# Mutations in a minibinder against a HypC/HybG/HupF chaperone

The target is a bacterial hydrogenase formation chaperone of the HypC/HybG/HupF family.

Target sequence: MCLAIPAKIAQLDGDGMATVDILGVTRSVSIDLTPQAGVGDFVLVHAGFAIEVVDPDYAQETIDLIKEFPDLAGDELPAATA

Starting binder sequence: PSAVEVFRMVLRRFVERRSNPEAARLWLLLLVVVYIDASPDERREMRRLMDRAMTGDEKREFDRLARRISRALAAQ

Structure prediction before any mutation:
């Protein structure tokens, strides 16, 4: 079980895809749910999708919860690609 | 903590922040994510929690988001 993880859009890749920075690691995600998202925006990422554009201040609350319960990050971090 | 316990914690935060639309939407999306990954038994309990804590409008928005995200995930 995992929460959505905040990420920053690093670039728009076309065809509804973007490269995001998730806690220092980049990943390709779909922006089909957030077509208005641009470079520099923060988004919540779950299962390879940016599900919502979010204010960075509110995204910090999510990070704080993950710090208390680290298993909530689940498979959203690309650590498994090592 | 169990998925239901996490859902309860996130639901409390949603209720606390519901007067701020941006904060409320963040917490609502987190509820959706926990829900769609949960087992059928856990989802039933989560639904009971939502019925007690959410307005009808909030539940309709939860359901809309859950359908949209689930559809996107299934298209992969």
């Amino acid at each position: 079980m995992c929460l959505a993880i905040p990420a920053k859009i690093a670039q728009l890749d076309g065809d509804g895809m973007a490269t995001v920075d998730i806690l220092g690691v980049t990943r390709s995600v779909s922006i089909d749910l957030t077509p208005q998202a641009g470079v520099g925006d923060f988004v919540l990422v779950h299962a390879g999708f940016a599900i919502e554009v979010v204010d960075p201040d509110y995204a910090q609350e999510t990070i704080d919860l993950i710090k208390e319960f680290p298993d909530l990050a689940g498979d959203e971090l690309p650590a498994a690609t090592a | 903590p169990s998925a239901v316990e996490v859902f309860r914690m996130v639901l409390r935060r949603f209720v606390e922040r519901r007067s701020n639309p941006e904060a409320a939407r963040l917490w609502l999306l987190l509820l959706v994510v926990v829900y769609i990954d949960a087992s059928p038994d856990e989802r039933r309990e989560m639904r009971r929690l939502m019925d007690r804590a959410m307005t009808g409008d909030e539940k309709r928005e939860f359901d809309r988001l859950a359908r949209r995200i689930s559809r996107a995930l299934a298209a992969q």

All structures and binding effects described here are computed predictions, not measurements.

## 1. Ile36 to Val

The first round changes Ile36, in helix 2 of the binder, to Val. The starting design has no reliable placement on the target, so Ile36 has no assignable contacts. With this mutation, the modelled complex seems about as tightly bound as before. The placement remains uncertain after this small trim of a hydrophobic side chain, and the starting design stays as the parent sequence.

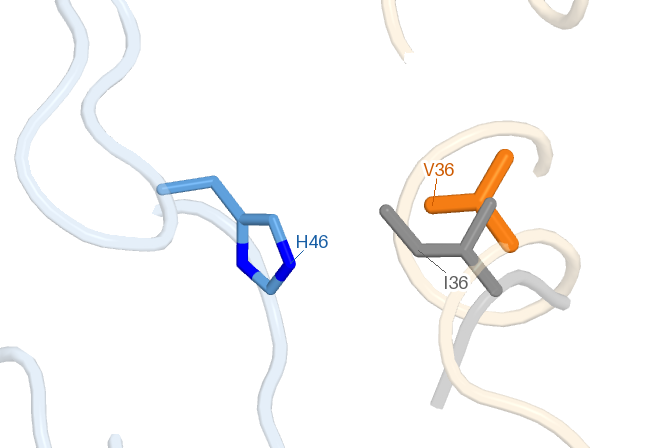
Binder Ile36 to Val, with the old side chain in gray, the new one in orange and target His46 in blue. The close-ups each come from a single predicted structure, whose polar contacts are dashed; the description keeps to bonds found in a majority of the models.

## 2. Asp37 to Met

Binder Asp37, also in helix 2 and without defined partners, becomes Met, exchanging a negative charge for a flexible nonpolar chain. The mutation leaves a weaker predicted binder and is dropped. The complex is still too uncertain for contacts to explain the decline.

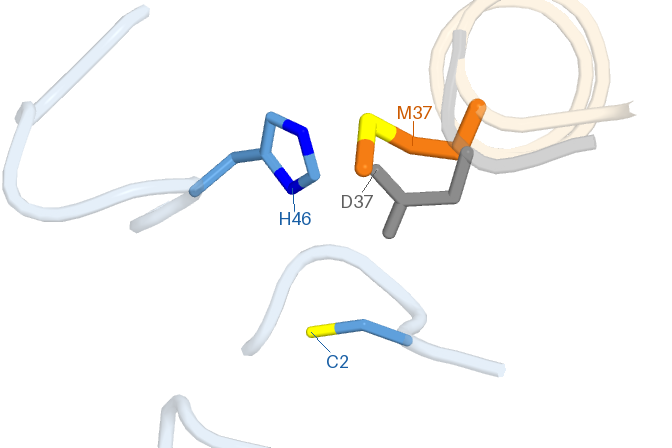
Binder Asp37 to Met, shown with target Cys2 and His46.

## 3. Gln76 to Tyr

Gln76, the loop residue at the binder's C terminus, has no assignable contacts and is changed to Tyr. According to the prediction, this variant binds the target much as the parent sequence does. The aromatic ring brings no dependable binding arrangement, and Gln76 is retained.

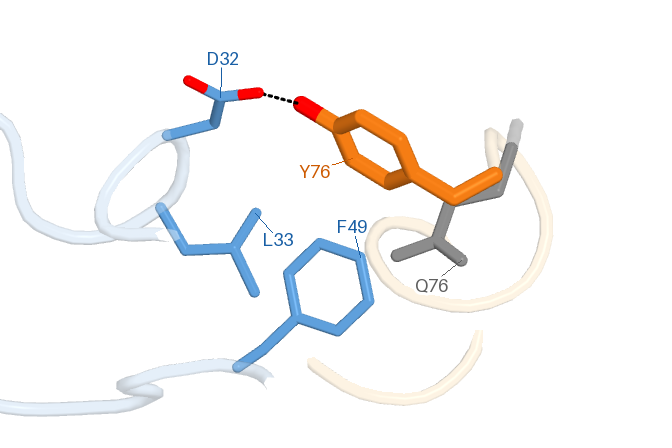
Binder Gln76 to Tyr, with the old binder laid onto the new pose, shown with target Asp32, Leu33 and Phe49.

## 4. Trp27 to Asn

Binder Trp27, a bulky helix 2 residue whose partners are likewise unresolved, becomes the small, polar Asn. Against the parent sequence, the mutation is predicted to leave binding about unchanged, and it is not kept. Neither design docks convincingly, so the comparison says little about what Trp would contribute to a formed interface.

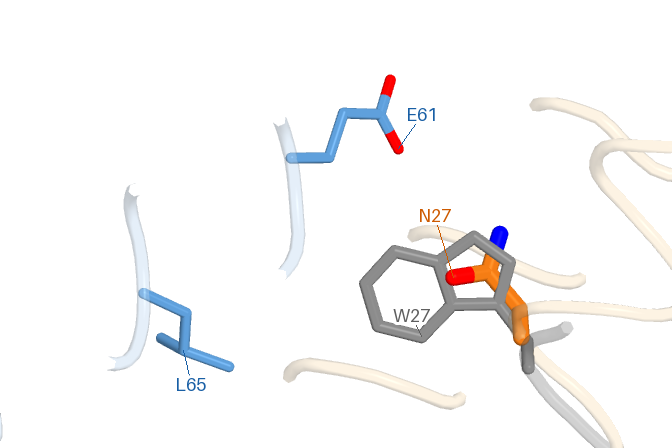
Binder Trp27 to Asn, shown with target Glu61 and Leu65.

## 5. Leu30 to Gln

This round changes binder Leu30, in helix 2 and without defined contacts, to Gln. With this mutation, the modelled complex seems far more tightly bound, and the variant becomes the parent sequence.

The binder now has a well-defined placement. Its Gln30 rests against target Leu3 and Ala4 and forms hydrogen bonds to the target's Ala4 backbone and to Thr62. Gln is similar in bulk to Leu but ends in an amide, which probably satisfies polar groups that Leu cannot. Because hydrogen bonds are directional, they may also help fix the binder in one orientation.

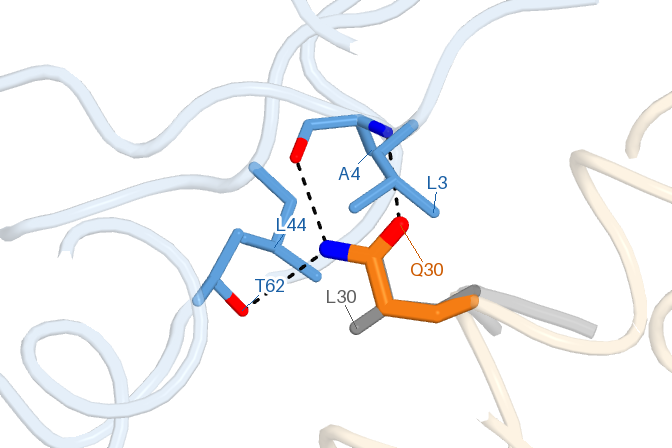
Binder Leu30 to Gln, shown with target Leu3, Ala4, Leu44 and Thr62.

## 6. Trp27 to Lys

Binder Trp27 is changed to Lys. In the new parent sequence, it hydrogen-bonds to target Glu61 and lies against both Glu61 and Leu65. The mutation leaves a much weaker predicted binder and is discarded.

Lys27 forms a salt bridge with target Glu61 but loses the ring's packing. Contacts also shift along helix 2: binder Leu26 gains target Leu44 and Val54, binder Val33 moves from target Leu3 to Ala4, and binder Gln30 stops packing against Ala4. Farther away, binder Arg68 loses its packing with target Leu33. A charge pair apparently cannot replace the broad surface of Trp.

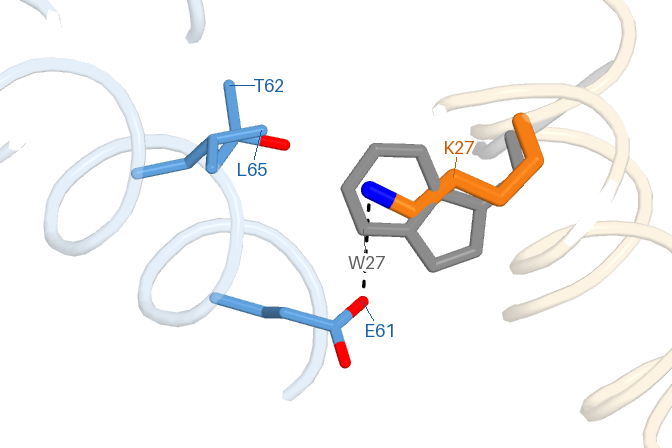
Binder Trp27 to Lys, shown with target Glu61, Thr62 and Leu65.

## 7. Gln76 to Trp

The binder's terminal Gln76, which now touches target Phe49 and hydrogen-bonds to the backbone of target Ala47, becomes Trp. According to the prediction, the variant binds worse than the parent sequence, so Gln stays. Trp76 contacts target Ser30 and Phe49 but lacks the backbone bond. That loss may outweigh the added surface, whereas Tyr in round 3 had no established bond to disrupt.

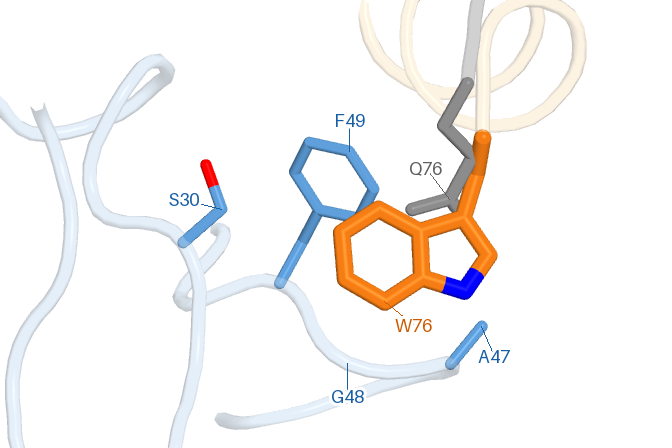
Binder Gln76 to Trp, shown with target Ser30, Ala47, Gly48 and Phe49.

## 8. Glu22 to Pro

Binder Glu22, near the start of helix 2, is changed to Pro. The Glu rests against target Tyr58 and lies close to the like charge of target Asp55. Against the parent sequence, the mutation is predicted to give a better binder, and it is carried forward with Gln30.

Pro22 keeps the contact with target Tyr58 and removes the charge, so relief of repulsion is a likely cause. Pro is also well tolerated in the first turn of a helix, where its rigidity may help.

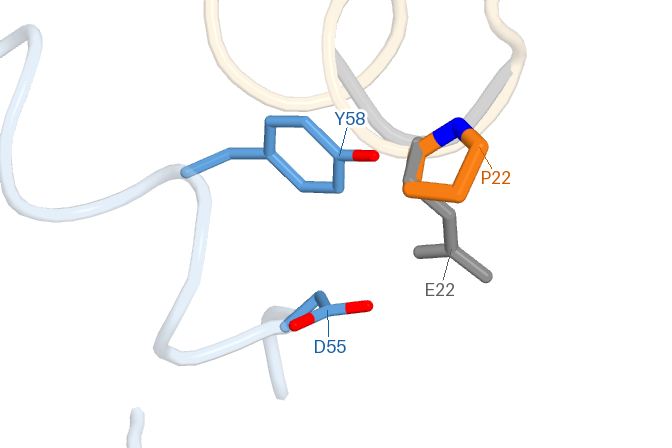
Binder Glu22 to Pro, shown with target Asp55 and Tyr58.

## 9. Val33 to Asn

Binder Val33, which sits in helix 2 against target Leu3 and His46, becomes Asn. With this mutation, the modelled complex seems far more loosely bound, and Val is retained. Asn33 keeps target His46 but loses Leu3, while binder Leu26 and Leu73 lose target Ala59 and Ala47, respectively. A polar amide probably suits the nonpolar surface of Leu3 poorly and, unlike binder Gln30, it gains no hydrogen bond to the target in return.

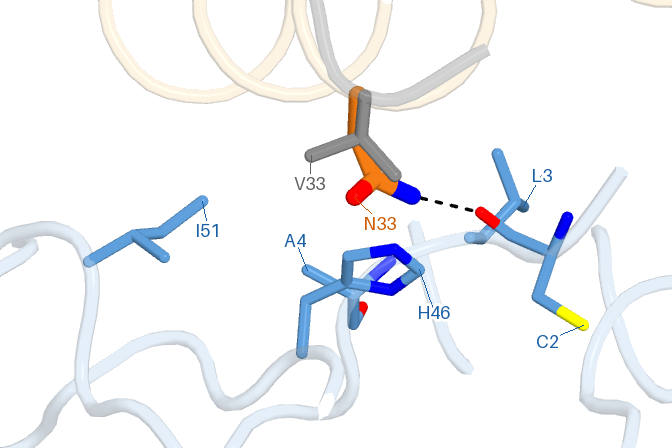
Binder Val33 to Asn, shown with target Cys2, Leu3, Ala4, His46 and Ile51.

## 10. Trp27 to Arg

Binder Trp27, still against target Glu61 and Leu65, is changed to Arg. The mutation leaves a much weaker predicted binder and is not adopted.

Arg27 lies along target Glu61 and forms a salt bridge with it, but misses Leu65. Binder Leu26 and Gln30 lose their packing with target Ala59 and Ala4, respectively, and binder Val33 again shifts from target Leu3 to Ala4. Together with the Lys result, this suggests that covering Leu65 matters more in the docked complex than complementing the charge of Glu61.

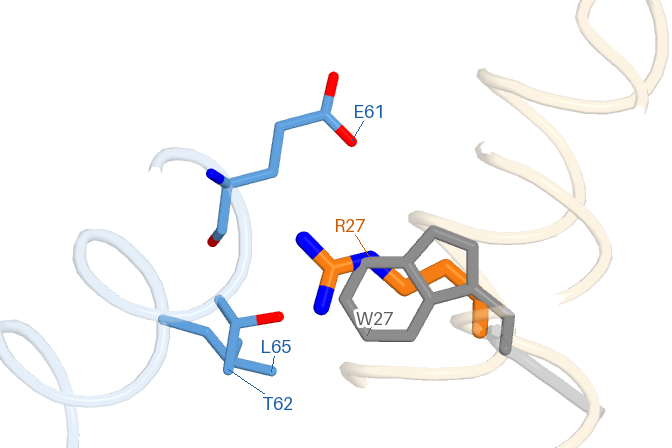
Binder Trp27 to Arg, shown with target Glu61, Thr62 and Leu65.

## 11. Ala23 to Leu

Binder Ala23, a helix 2 residue touching target Tyr58, becomes Leu. According to the prediction, the variant binds less well than the parent sequence, and it is set aside. Leu23 reaches target Glu61 as well as Tyr58, and binder Trp27 gains target Thr62. However, binder Asn20 loses both its hydrogen bond and its packing with Tyr58. The larger side chain seems to crowd out a useful neighbor.

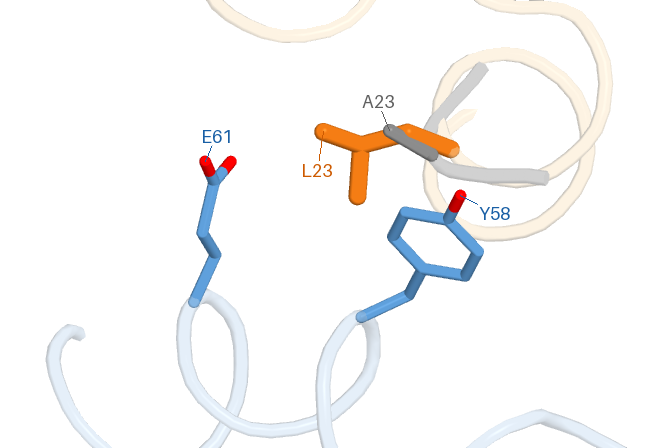
Binder Ala23 to Leu, shown with target Tyr58 and Glu61.

## 12. Asp37 to Ile

Binder Asp37, which now hydrogen-bonds to target His46, is changed to Ile. Against the parent sequence, the mutation is predicted to give a poorer binder, so Asp stays. Ile37 trades the hydrogen bond for contact with target Met1 and Cys2, while binder Ala3 loses Met1 and binder Leu73 loses target Ala47. Both nonpolar replacements, Met and Ile, fare worse than Asp, which suggests a preference for a polar partner beside His46.

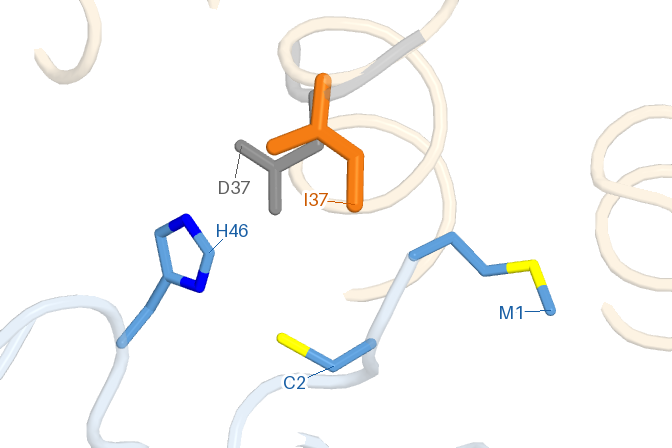
Binder Asp37 to Ile, shown with target Met1, Cys2 and His46.

## 13. Val33 to Trp

Binder Val33, in contact with target Leu3 and His46, becomes Trp. With this mutation, the modelled complex seems much more loosely bound, and the variant is dropped. The binder can no longer be placed reliably, so no new contacts can be assigned. The ring is probably too large for the space. Alongside the Asn result, this points to a site that needs a side chain both compact and nonpolar.

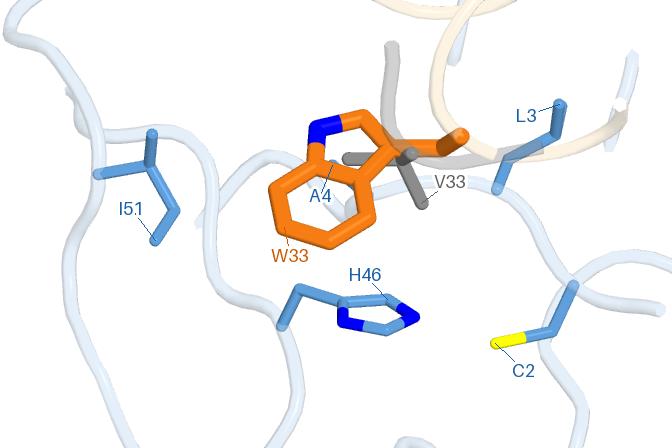
Binder Val33 to Trp, shown with target Cys2, Leu3, Ala4, His46 and Ile51.

## 14. Ala3 to Val

Binder Ala3, in helix 1, touches target Met1 and is changed to Val. The mutation leaves a roughly equal predicted binder, and the parent sequence stands. Val3 touches the same Met1 and gains no other partner, so the added bulk seems to be tolerated without being useful.

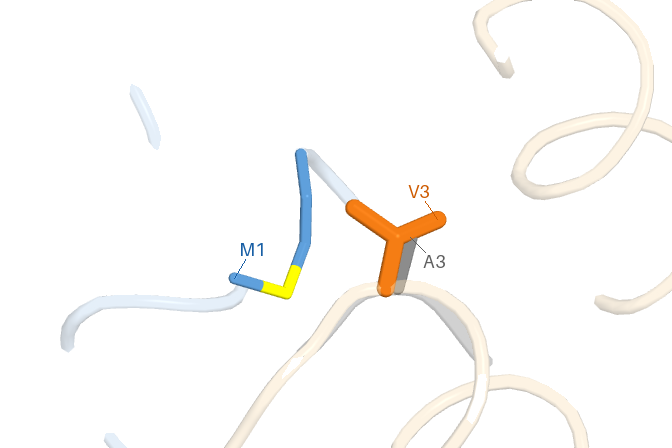
Binder Ala3 to Val, shown with target Met1.

## 15. Arg25 to Tyr

Binder Arg25, which forms a salt bridge from helix 2 to target Glu52, becomes Tyr. According to the prediction, the variant binds far worse than the parent sequence, and Arg is kept. Tyr25 hydrogen-bonds to Glu52 and rests against it, and a salt bridge appears between binder Arg13 and target Glu68. These gains apparently do not compensate for leaving Glu52 without its positively charged partner.

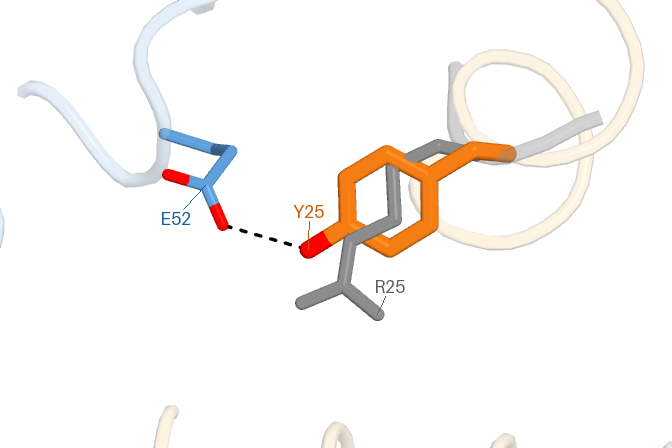
Binder Arg25 to Tyr, shown with target Glu52.

## 16. Leu26 to Val

Binder Leu26, in helix 2 against target Tyr58 and Ala59, is shortened to Val. Against the parent sequence, the mutation is predicted to give a better binder, and it is carried forward with Pro22 and Gln30. Val26 keeps target Tyr58 and contacts Val54 in place of Ala59. The shorter branched side chain may fit more snugly into this hydrophobic patch beside the target's helix.

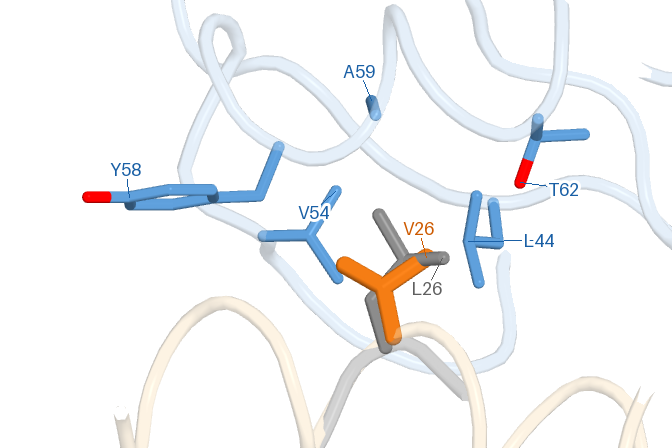
Binder Leu26 to Val, shown with target Leu44, Val54, Tyr58, Ala59 and Thr62.

## 17. Asn20 to Gly

Binder Asn20, in the loop before helix 2, both touches and hydrogen-bonds to target Tyr58. Changing it to Gly leaves a weaker predicted binder, so Asn remains. Gly20 makes no persistent contact with the target. As in round 11, the lost interaction with Tyr58 is a plausible cause, and Gly may also make the loop more flexible.

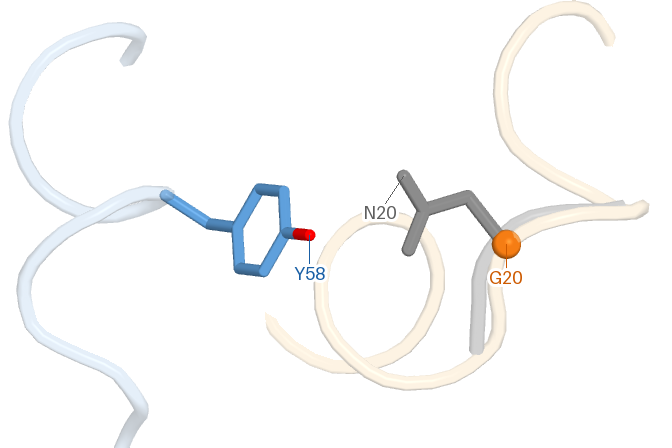
Binder Asn20 to Gly, shown with target Tyr58.

## 18. Val26 to Tyr

Binder Val26, which contacts target Val54 and Tyr58, becomes Tyr. With this mutation, the modelled complex seems more loosely bound, and Val is retained.

Tyr26 keeps both partners, adds target Leu44 and Ala59, and hydrogen-bonds to target Thr62. Binder Pro1 and Val33 also gain target Phe69 and Ala4, respectively. However, binder Asn20 no longer packs against target Tyr58, nor binder Leu29 against target Ile51. The large ring probably makes its contacts at the expense of the surrounding fit, consistent with Val also outperforming Leu.

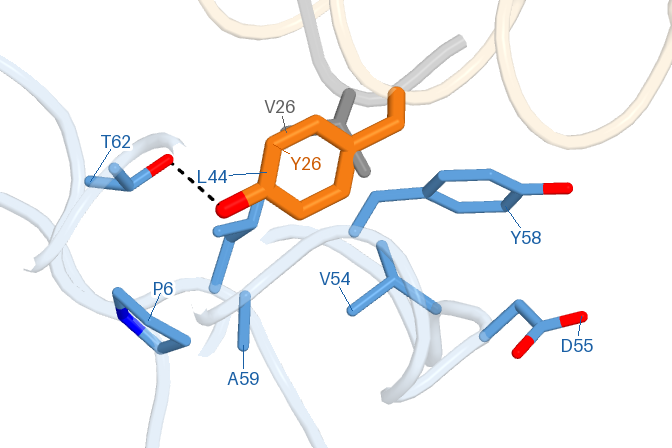
Binder Val26 to Tyr, shown with target Pro6, Leu44, Val54, Asp55, Tyr58, Ala59 and Thr62.

## The final design and what the target favors

The best design carries Glu22 to Pro, Leu26 to Val and Leu30 to Gln. It is predicted to bind far better than the starting design, with a confidently modelled interface.

Final binder sequence: PSAVEVFRMVLRRFVERRSNPPAARVWLLQLVVVYIDASPDERREMRRLMDRAMTGDEKREFDRLARRISRALAAQ

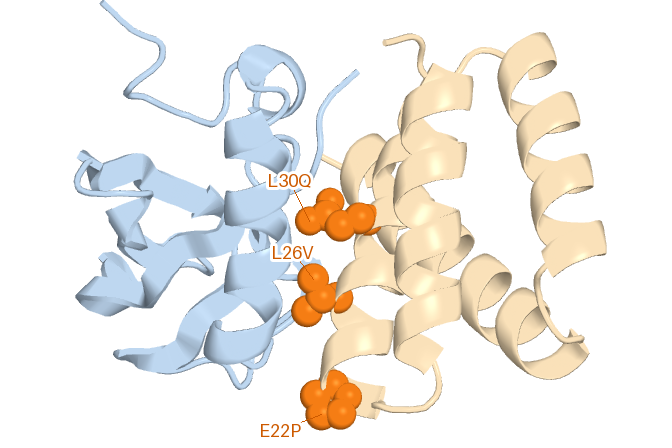
The whole final complex, with the target in pale blue, the binder in pale orange and the side chains that differ from the start as orange spheres.

The predictions favor an interface built on binder helix 2. The largest gain comes from Gln30, whose amide bonds to the target's Ala4 backbone and Thr62. Around it, the binder does best with compact nonpolar residues: Val26 against target Val54 and Tyr58, and Val33 against target Leu3 and His46. Position 27 favors the broad ring of Trp over target Glu61 and Leu65, position 25 a positive charge opposite target Glu52, and position 37 a hydrogen-bonding partner for target His46. Near target Tyr58, the preferred binder residues are a polar Asn20, an uncharged Pro22 and a small Ala23.

Other modelled contacts are untested by mutation. Binder Leu29 lies against target Leu44, Ile51 and Glu52. In helix 1, binder Val6, Met9 and Arg13 cover target Met1, Leu72, Phe69 and Leu65, while binder Arg17 pairs with target Glu61. In helix 4, binder Arg68, Ile69, Ala72 and Leu73 cover target Leu33, Ala47, Phe49 and Ile51.

The predictions disfavor added bulk at binder positions 23, 26 and 33, a polar amide at 33, nonpolar replacements at 37, Gly at 20, Trp at 76 and a negative charge near target Asp55. They also disfavor trading the ring at 27 for a charge, or the charge at 25 for a ring. Overall, they favor side chains that match the local chemistry and preserve their neighbors' contacts over those that simply touch more of the target.